# Mutating a minibinder against a replication initiation protein

The target was a replication initiation protein from Enterobacteriaceae.

Target sequence: MIIQDNNTIEIFKNQLPVKPYCSNNLENGLSIRNKNKALEMLYLQANQPAIQTCLLFDLDENNAFYKFEDVGLPVPTFITKSPESGRCHYGYMLKAGVCKTQHARLKPLKYAAAVEAGIARKLASDRGYAGLITKNPLHEHWSPYWSGADLYEL

Starting binder: NDDDDEDEEDKELRAIFALMLLLQKGATASKIRALIKKNKMSPEQILDAAKFILIKKGKNDEADELIEIFDKNGLSVDEQLDLLVEFGLIKPDQ

Folding the sequences together gives this model.
Amino acid sequence: MIIQDNNTIEIFKNQLPVKPYCSNNLENGLSIRNKNKALEMLYLQANQPAIQTCLLFDLDENNAFYKFEDVGLPVPTFITKSPESGRCHYGYMLKAGVCKTQHARLKPLKYAAAVEAGIARKLASDRGYAGLITKNPLHEHWSPYWSGADLYEL
Amino acid sequence: NDDDDEDEEDKELRAIFALMLLLQKGATASKIRALIKKNKMSPEQILDAAKFILIKKGKNDEADELIEIFDKNGLSVDEQLDLLVEFGLIKPDQ
């Protein structure tokens, strides 16, 4: 395995919640674990409740790894894929997070959602996916790909 | 030392996230009420979760309307739940 030591992966780890929701089997529900334990799990909460730092998409198409290229989108910061089907989650990490709580300006939240909707339409990704739980992009089960792209501006 | 308590803000944020999870899947009013009671959630916290889910679903006008109604203070928990049902975020109890 080639070890990629890149700043983006460390940013991802640092931006995780202190105690993320996580699971090894979504049918059994979610648990709350410290960050180190959650990083060993198949699924985790990537975005803090108060701040959205990643745009996440669930592509239900088989072998969807290259869909972004087919539809003219920038390369995701990370891609995870199911071993048998090749169905993917895409992640676009943001340079500046979007505040979700009451004191936040509502306009940035609506703008981020509009960008997400536009990307989801191009990808034909799952419109019901709110990006609350995602395939862990640091778990080898998903054969994760980290592109090395700079963090994205909305 | 290892006597770290999760601070009150972290607990509030986790409660808001838990509510987002339930709203995303359209849980029943009883399940939402139990969460609100367990975590002593304020109307502001409930609104934060609800407006996020509405906005992610592309329902910006509904989010604006819900914010305005919640800004009319004095909503009971029952009134808040009735609004969440009306806006399609939760199911009524059967």
């Amino acid at each position: 395995m080639i070890i990629q030591d890149n700043n983006t992966i460390e940013i991802f780890k640092n931006q995780l919640p202190v105690k993320p929701y996580c699971s090894n089997n979504l049918e059994n529900g979610l648990s709350i674990r410290n960050k180190n334990k959650a990083l060993e799990m198949l699924y985790l909460q990537a975005n803090q409740p108060a701040i959205q730092t990643c745009l996440l998409f669930d592509l239900d198409e088989n072998n969807a790894f290259y869909k972004f290229e087919d539809v003219g989108l920038p390369v995701p910061t990370f891609i995870t894929k199911s071993p048998e089907s090749g169905r993917c989650h895409y992640g676009y990490m943001l340079k500046a997070g979007v505040c979700k709580t009451q004191h936040a300006r509502l306009k940035p939240l609506k703008y981020a959602a509009a960008v997400e909707a536009g990307i989801a339409r191009k990808l034909a990704s799952d419109r019901g996916y709110a990006g609350l739980i995602t395939k862990n992009p640091l778990h080898e089960h998903w054969s994760p790909y980290w592109s090395g792209a700079d963090l994205y501006e909305l | 030392n290892d006597d770290d308590d999760e601070d009150e803000e972290d607990k509030e944020l986790r409660a808001i996230f838990a509510l987002m999870l339930l709203l995303q899947k359209g849980a029943t009013a009883s399940k939402i009420r139990a969460l609100i009671k367990k975590n002593k959630m304020s109307p502001e916290q409930i609104l934060d979760a609800a407006k996020f889910i509405l906005i992610k679903k592309g329902k910006n006008d509904e989010a604006d309307e819900l914010i305005e109604i919640f800004d009319k203070n004095g909503l009971s928990v029952d009134e808040q739940l009735d609004l969440l049902v009306e806006f399609g975020l939760i199911k009524p109890d059967q």

All structures and outcomes here were computed rather than measured, and real binding may differ.

1. Phe17 to Leu and Lys56 to Phe came together. In the binder's first helix, Phe17 had rested against target Tyr21, Gln45, Pro49 and Leu132; in the third, Lys56 had hydrogen-bonded to target Gln52 and formed a salt bridge with Glu116. In simulations, the variant bound far less favorably than the starting design. It had no reliable docked position. Losing the ring, the charge pair or both could have been responsible.

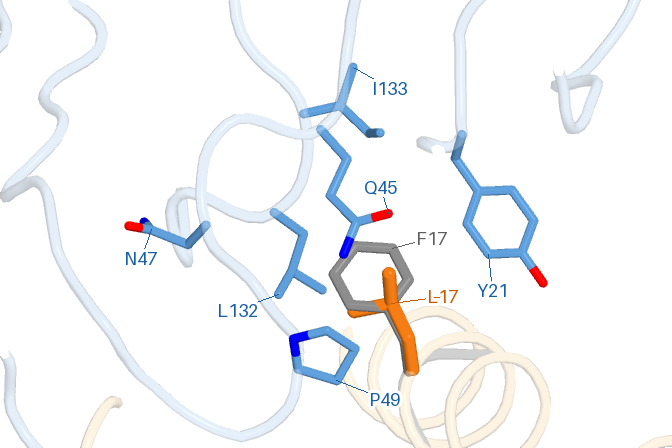
Phe17 to Leu, overlaid on the earlier design's pose near target Tyr21, Pro49 and Leu132, with the old side chain gray, the new one orange and target residues blue. Only one of the repeated predictions is pictured each time, with dashes for its possible hydrogen bonds; the description keeps to bonds found in a majority of the models.

2. Phe17 to Glu put an acid in place of that same ring. Predicted affinity fell relative to the starting design. Glu17 still touched target Tyr21, Gln45 and Pro49, and added a hydrogen bond to Gln45 and a salt bridge with Lys100, but it lost Leu132. The polar links apparently could not repay the loss of a broad, greasy surface.

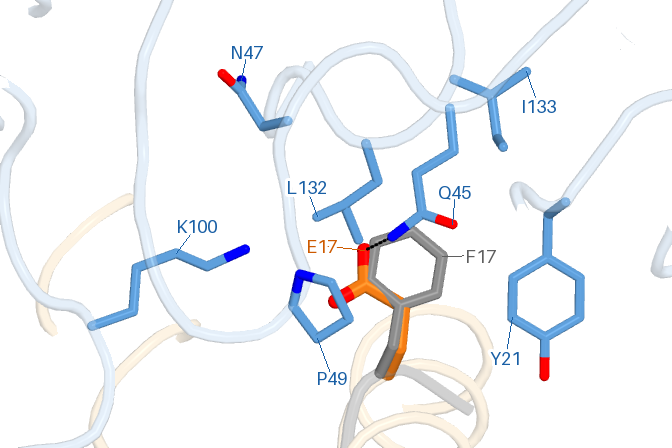
Phe17 to Glu, with target Tyr21, Gln45, Pro49, Lys100 and Leu132.

3. Gln24 to His changed a first-helix residue that had touched target Leu132 and hydrogen-bonded to the backbone of Ala130. Carrying it, the binder was predicted to bind better, and this variant became the current lead. His24 bonded to the backbone of target Gly128 instead and lay against both Ala130 and Leu132. A flat ring with polar nitrogens probably suited this loop because it could pack and hydrogen-bond at once.

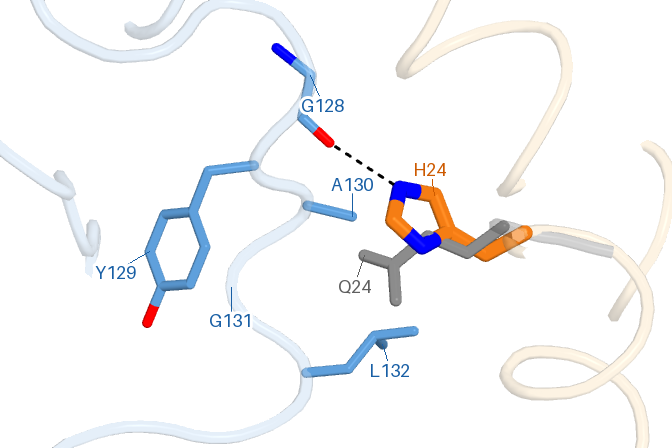
Gln24 to His, with target Gly128, Ala130 and Leu132.

4. Glu44 to Asp shortened a third-helix residue that had no lasting contact with the target. In the model, binding appeared unaffected, and the current lead stayed. Asp44 made no lasting contact either, so trading one acid for another likely changed little that the target could sense.

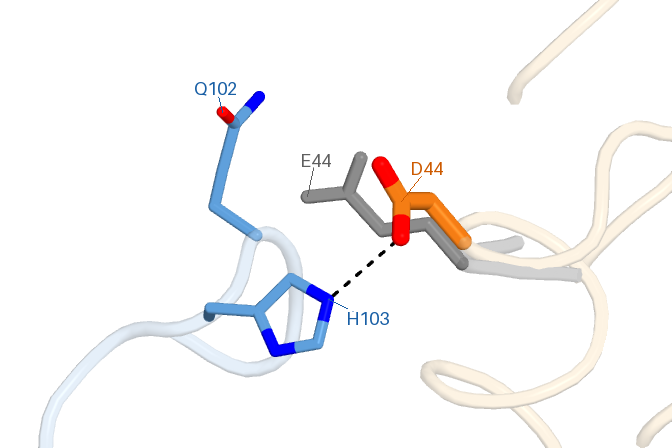
Glu44 to Asp, with target Gln102 and His103.

5. Phe17 to Tyr was paired with Leu21 to Tyr. Phe17 had sat among target Tyr21, Gln45, Pro49 and Leu132, and Leu21 against target Tyr21, Leu30 and Leu132. The simulated variant bound about as favorably as the current lead and was set aside. Tyr17 kept its neighbors, added target Gln48 and hydrogen-bonded to the backbone of Leu132. The binder's new Tyr21 kept Leu30 and Leu132 but traded the target's Tyr21 for Ile133. A gain at one position may have offset a cost at the other.

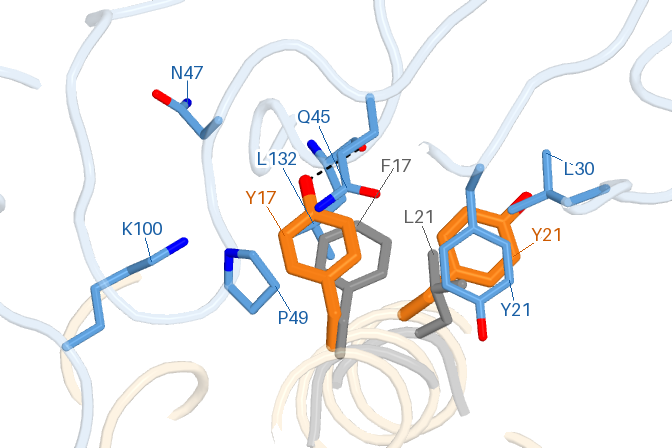
Phe17 to Tyr and Leu21 to Tyr, with target Tyr21, Leu30, Gln45, Pro49 and Leu132.

6. Asn60 to Asp placed a negative charge in the fourth helix, where Asn60 had leaned on target Lys110. Computed affinity held about level, leaving the current lead in place. Asp60 touched the same lysine without forming a salt bridge. Opposite charges can be neighbors and still add little, particularly if water screens them.

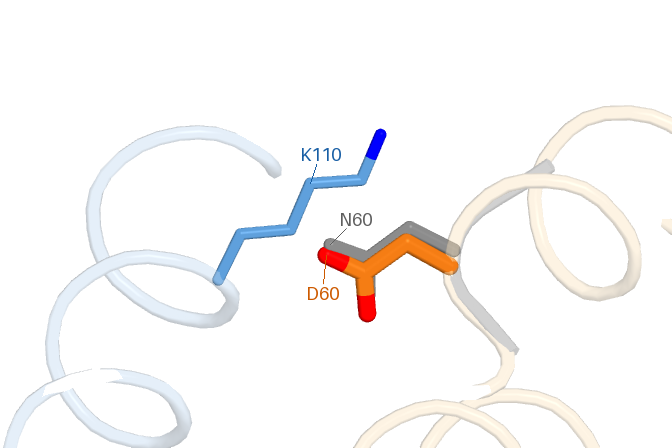
Asn60 to Asp, with target Lys110.

7. Asn60 to Tyr set a large ring at the same spot beside target Lys110. With it, the binder was expected to bind much like the current lead, which was retained. Tyr60 reached both Lys110 and Ala113 of the target, while the binder's Ile55 lost touch with Lys110. Since an amide, an acid and a ring fared alike, this position seemed permissive.

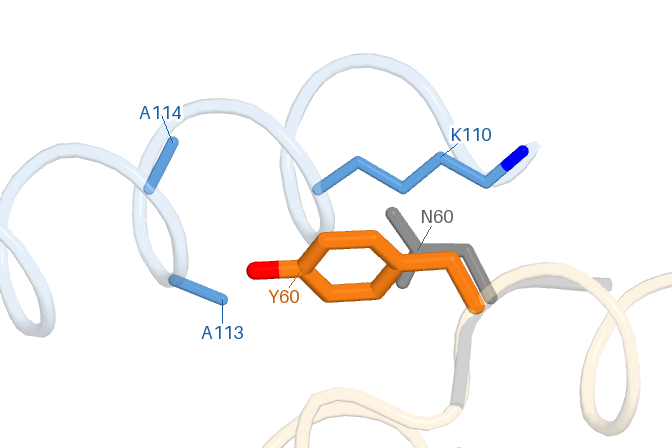
Asn60 to Tyr, with target Lys110, Ala113 and Ala114.

8. Arg14 to Asn and Phe17 to Tyr both altered the first helix. Arg14 had lain against target Tyr21 and Ile32, and Phe17 against Tyr21, Gln45, Pro49 and Leu132. The pair appeared to enhance modeled binding, and the variant became the current lead. Both residues kept those neighbors; residue 14 gained a backbone hydrogen bond with target Tyr21, and Tyr17 bonded to the backbone of Leu132. Tyrosine plausibly preserved the ring's packing while adding a polar anchor, but neither mutation was tested alone, so the credit belonged to the pair.

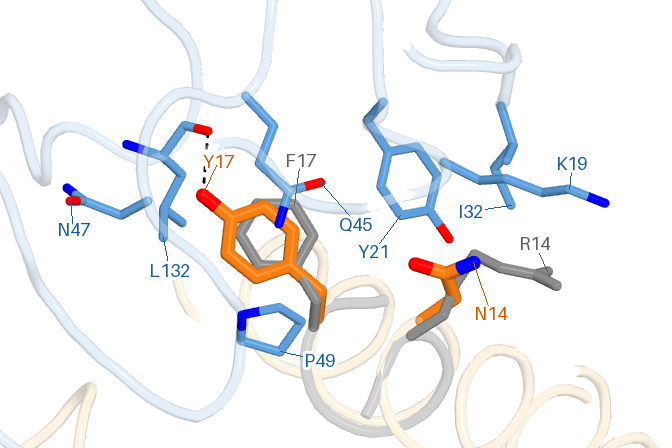
Arg14 to Asn and Phe17 to Tyr, with target Tyr21, Ile32, Gln45, Pro49 and Leu132.

9. Tyr17 to Ala came with Asp48 to Tyr. Tyr17 had supplied the packing and hydrogen bond just described, while Asp48, in the third helix, had touched target Thr101 and bonded to the backbone of Gln102. In simulations, this variant bound far less favorably than the current lead. The model could not place it on the target with confidence. Removing the ring probably left a hollow, though the added bulk at position 48 could also have hurt.

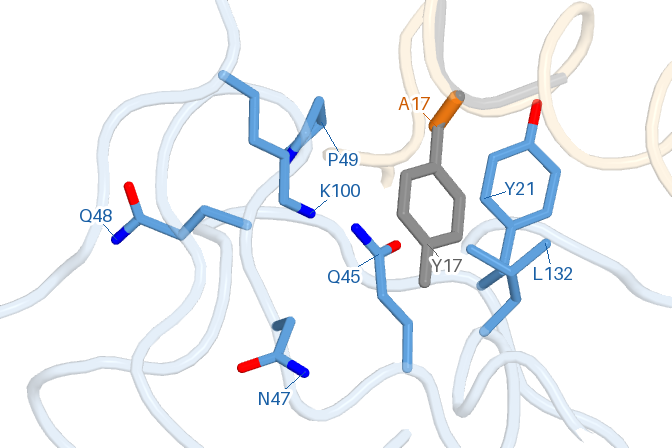
Tyr17 to Ala, overlaid on the earlier design's pose, with target Tyr21, Gln45, Pro49 and Leu132.

10. Lys51 to Ala trimmed a third-helix side chain that had rested on target Leu106. Predicted affinity was roughly unchanged, and the current lead kept Lys51. Ala51 had no persistent contact, but the binder's Ile55 picked up Leu106. The binder's Lys56 also gained a hydrogen bond to target Gln52 while losing its packing against Glu116. Small adjustments by neighbors may have covered for the missing lysine.

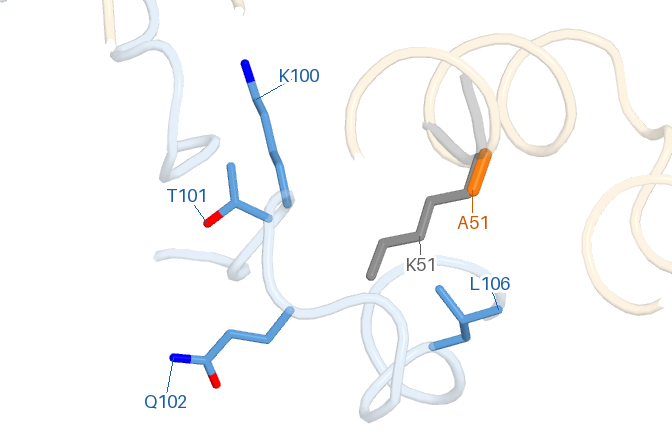
Lys51 to Ala, with target Lys100, Thr101, Gln102 and Leu106.

11. Asp48 to Pro replaced the residue that had met target Thr101 and the backbone of Gln102. Carrying it, the binder was predicted to bind far worse than the current lead. Pro48 touched Gln102 without the hydrogen bond and lost Thr101. The binder's Phe52 also left target Leu109, and its Lys56 picked up Ala130. Proline fits poorly within helices, so it may have disturbed the third helix as well as removing a polar anchor.

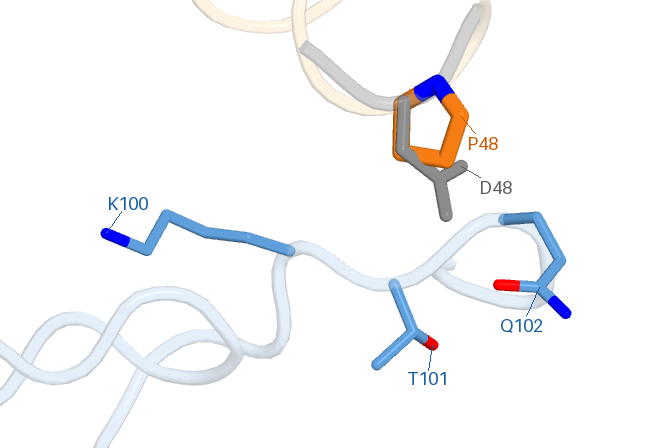
Asp48 to Pro, with target Lys100, Thr101 and Gln102.

12. Phe52 to Tyr was combined with Ile67 to Val. In the third helix, Phe52 had lain against target Lys100 and Leu109; in the fourth, Ile67 had touched Leu106. The modeled effect was stronger binding, and this variant became the current lead. Tyr52 and Val67 had the same partners as their predecessors, so the contacts did not explain the gain. Both mutations were conservative, and their contributions could not be separated.

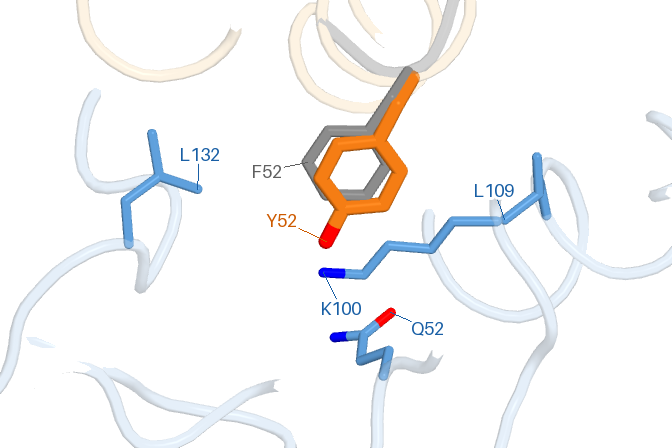
Phe52 to Tyr, with target Gln52, Lys100, Leu109 and Leu132.

13. Leu13 to Gly removed a first-helix side chain that had touched target Pro49. The simulated variant bound about as favorably as the current lead and was not kept. Gly13 only grazed Pro49. The leucine's contact was probably peripheral, with the binder's Tyr17 already covering the same proline.

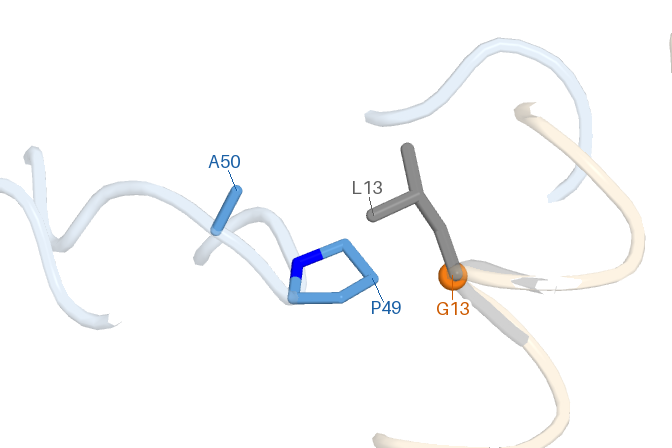
Leu13 to Gly, with target Pro49 and Ala50.

14. Glu6 to Leu and Asp10 to Glu changed the binder's acidic opening stretch. Glu6, in a loop, had touched target Lys19, and Asp10, in the first helix, had just brushed Val18. Computed affinity stayed close to that of the current lead, which remained. Leu6 kept Lys19, Glu10 settled against Val18, and the binder's Asp2 reached target Arg33. Contacts at this presumably flexible end seemed to be worth little.

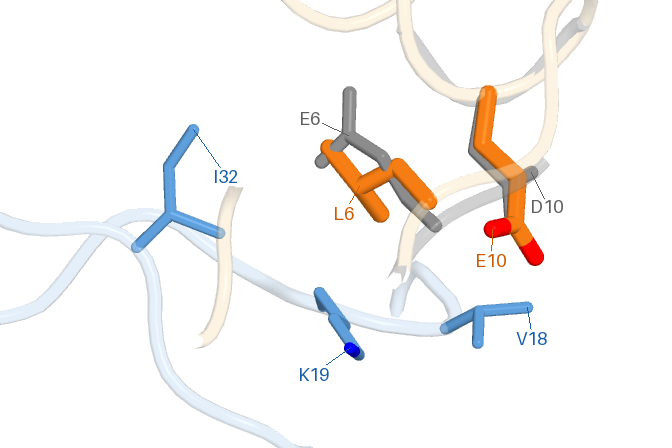
Glu6 to Leu and Asp10 to Glu, with target Val18, Lys19 and Ile32.

15. Met20 to Glu came with Asp71 to Glu. Met20, in the first helix, had rested on target Leu132; Asp71, in the fourth, had no regular partner. With both, the binder was expected to bind like the current lead, and neither was carried forward. Glu20 kept Leu132 and formed a salt bridge with target Lys100, while Glu71 touched and hydrogen-bonded to His103. The cost of pulling charged groups out of water may have canceled what these links offered.

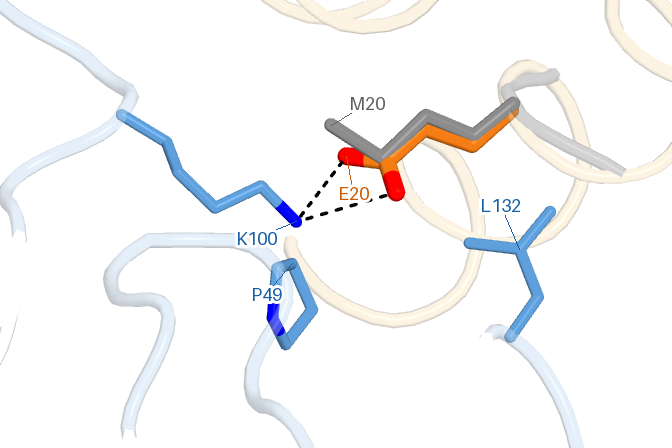
Met20 to Glu, with target Pro49, Lys100 and Leu132.

16. Glu6 to Pro was paired with Leu21 to Phe. Glu6 had touched target Lys19, and Leu21 had fitted against Leu30 and Leu132. In the model, the pair appeared to impair binding relative to the current lead. Pro6 made no lasting contact, and Phe21 kept both leucines, but the binder's His24 lost Leu132. A ring at position 21 may have crowded its neighbors, which would also fit the lack of net gain in variant 5, though the proline could have contributed.

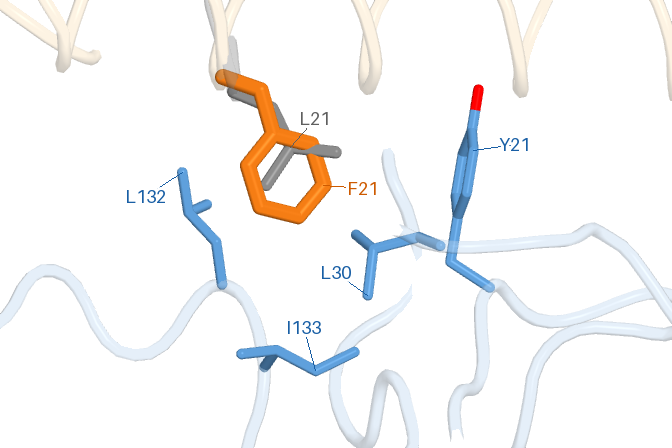
Leu21 to Phe, with target Tyr21, Leu30, Leu132 and Ile133.

17. Glu6 to Leu, on its own, took the charge off the loop residue beside target Lys19. In simulations, the variant bound about as favorably as the current lead, which stayed. Leu6 touched Lys19 just as the glutamate had, suggesting that this contact did not depend on charge.

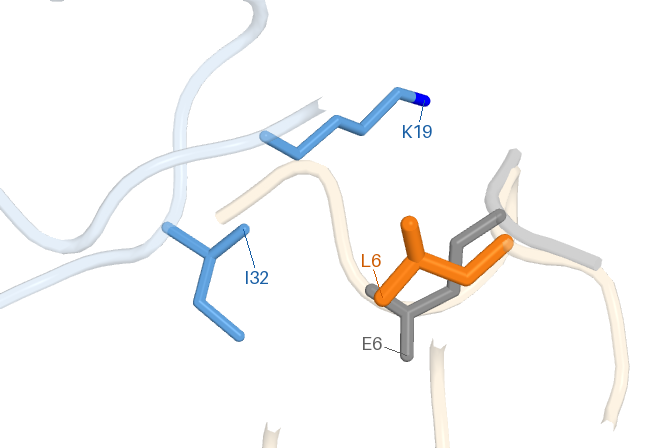
Glu6 to Leu, with target Lys19 and Ile32.

18. Glu44 to Asp and Asp71 to Glu exchanged acids in the third and fourth helices, where neither had held on to the target. Predicted affinity was about the same, and the current lead was unchanged. Asp44 only skimmed target His103, and Glu71 had no stable contact. Its hydrogen bond from variant 15 did not reappear, suggesting that link was marginal.

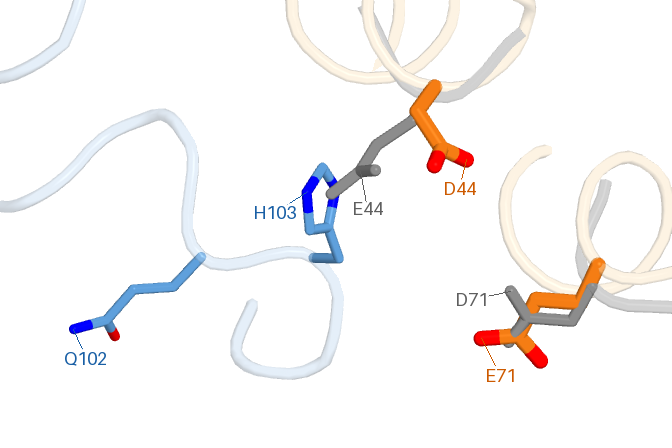
Glu44 to Asp and Asp71 to Glu, with target Gln102 and His103.

The best design overall was variant 12, which carried Arg14 to Asn, Phe17 to Tyr, Gln24 to His, Phe52 to Tyr and Ile67 to Val. It was predicted to bind far better than the starting design, with a confidently modeled interface.

Final binder: NDDDDEDEEDKELNAIYALMLLLHKGATASKIRALIKKNKMSPEQILDAAKYILIKKGKNDEADELVEIFDKNGLSVDEQLDLLVEFGLIKPDQ

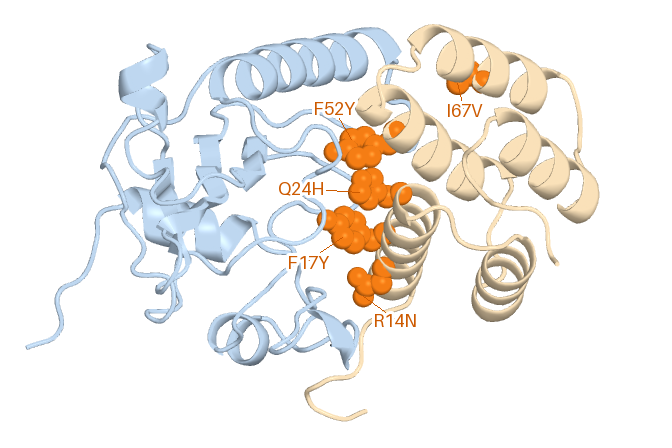
The whole final complex, with the target pale blue, the binder pale orange and the side chains that differ from the start shown as orange spheres.

The predictions favored a binder that held two areas of this target. On the first helix, they favored an aromatic ring at position 17 among target Tyr21, Gln45, Pro49 and Leu132, and a histidine at 24 to pack and hydrogen-bond along the loop from Gly128 to Leu132. Tyr17 was favored in combination with Asn14, and Leu21 covered target Leu30 and Leu132.

On the third and fourth helices, the favored design used Asp48 to bond to the backbone of target Gln102, and Tyr52, Ile55 and Val67 to cover Leu106, Leu109 and the neighboring lysines. Lys56 and Asp64 paired with target Glu116 and Lys110, although their individual worth was never isolated.

The predictions argued against an acid at binder position 17 and proline at 48. Less certainly, since the mutations came in pairs, they argued against shrinking residue 17, putting rings at 21, 48 or 56, or placing proline at 6. The other mutations at 6, 10, 13, 20, 44, 51, 60 and 71 made little predicted difference, even when they added contacts.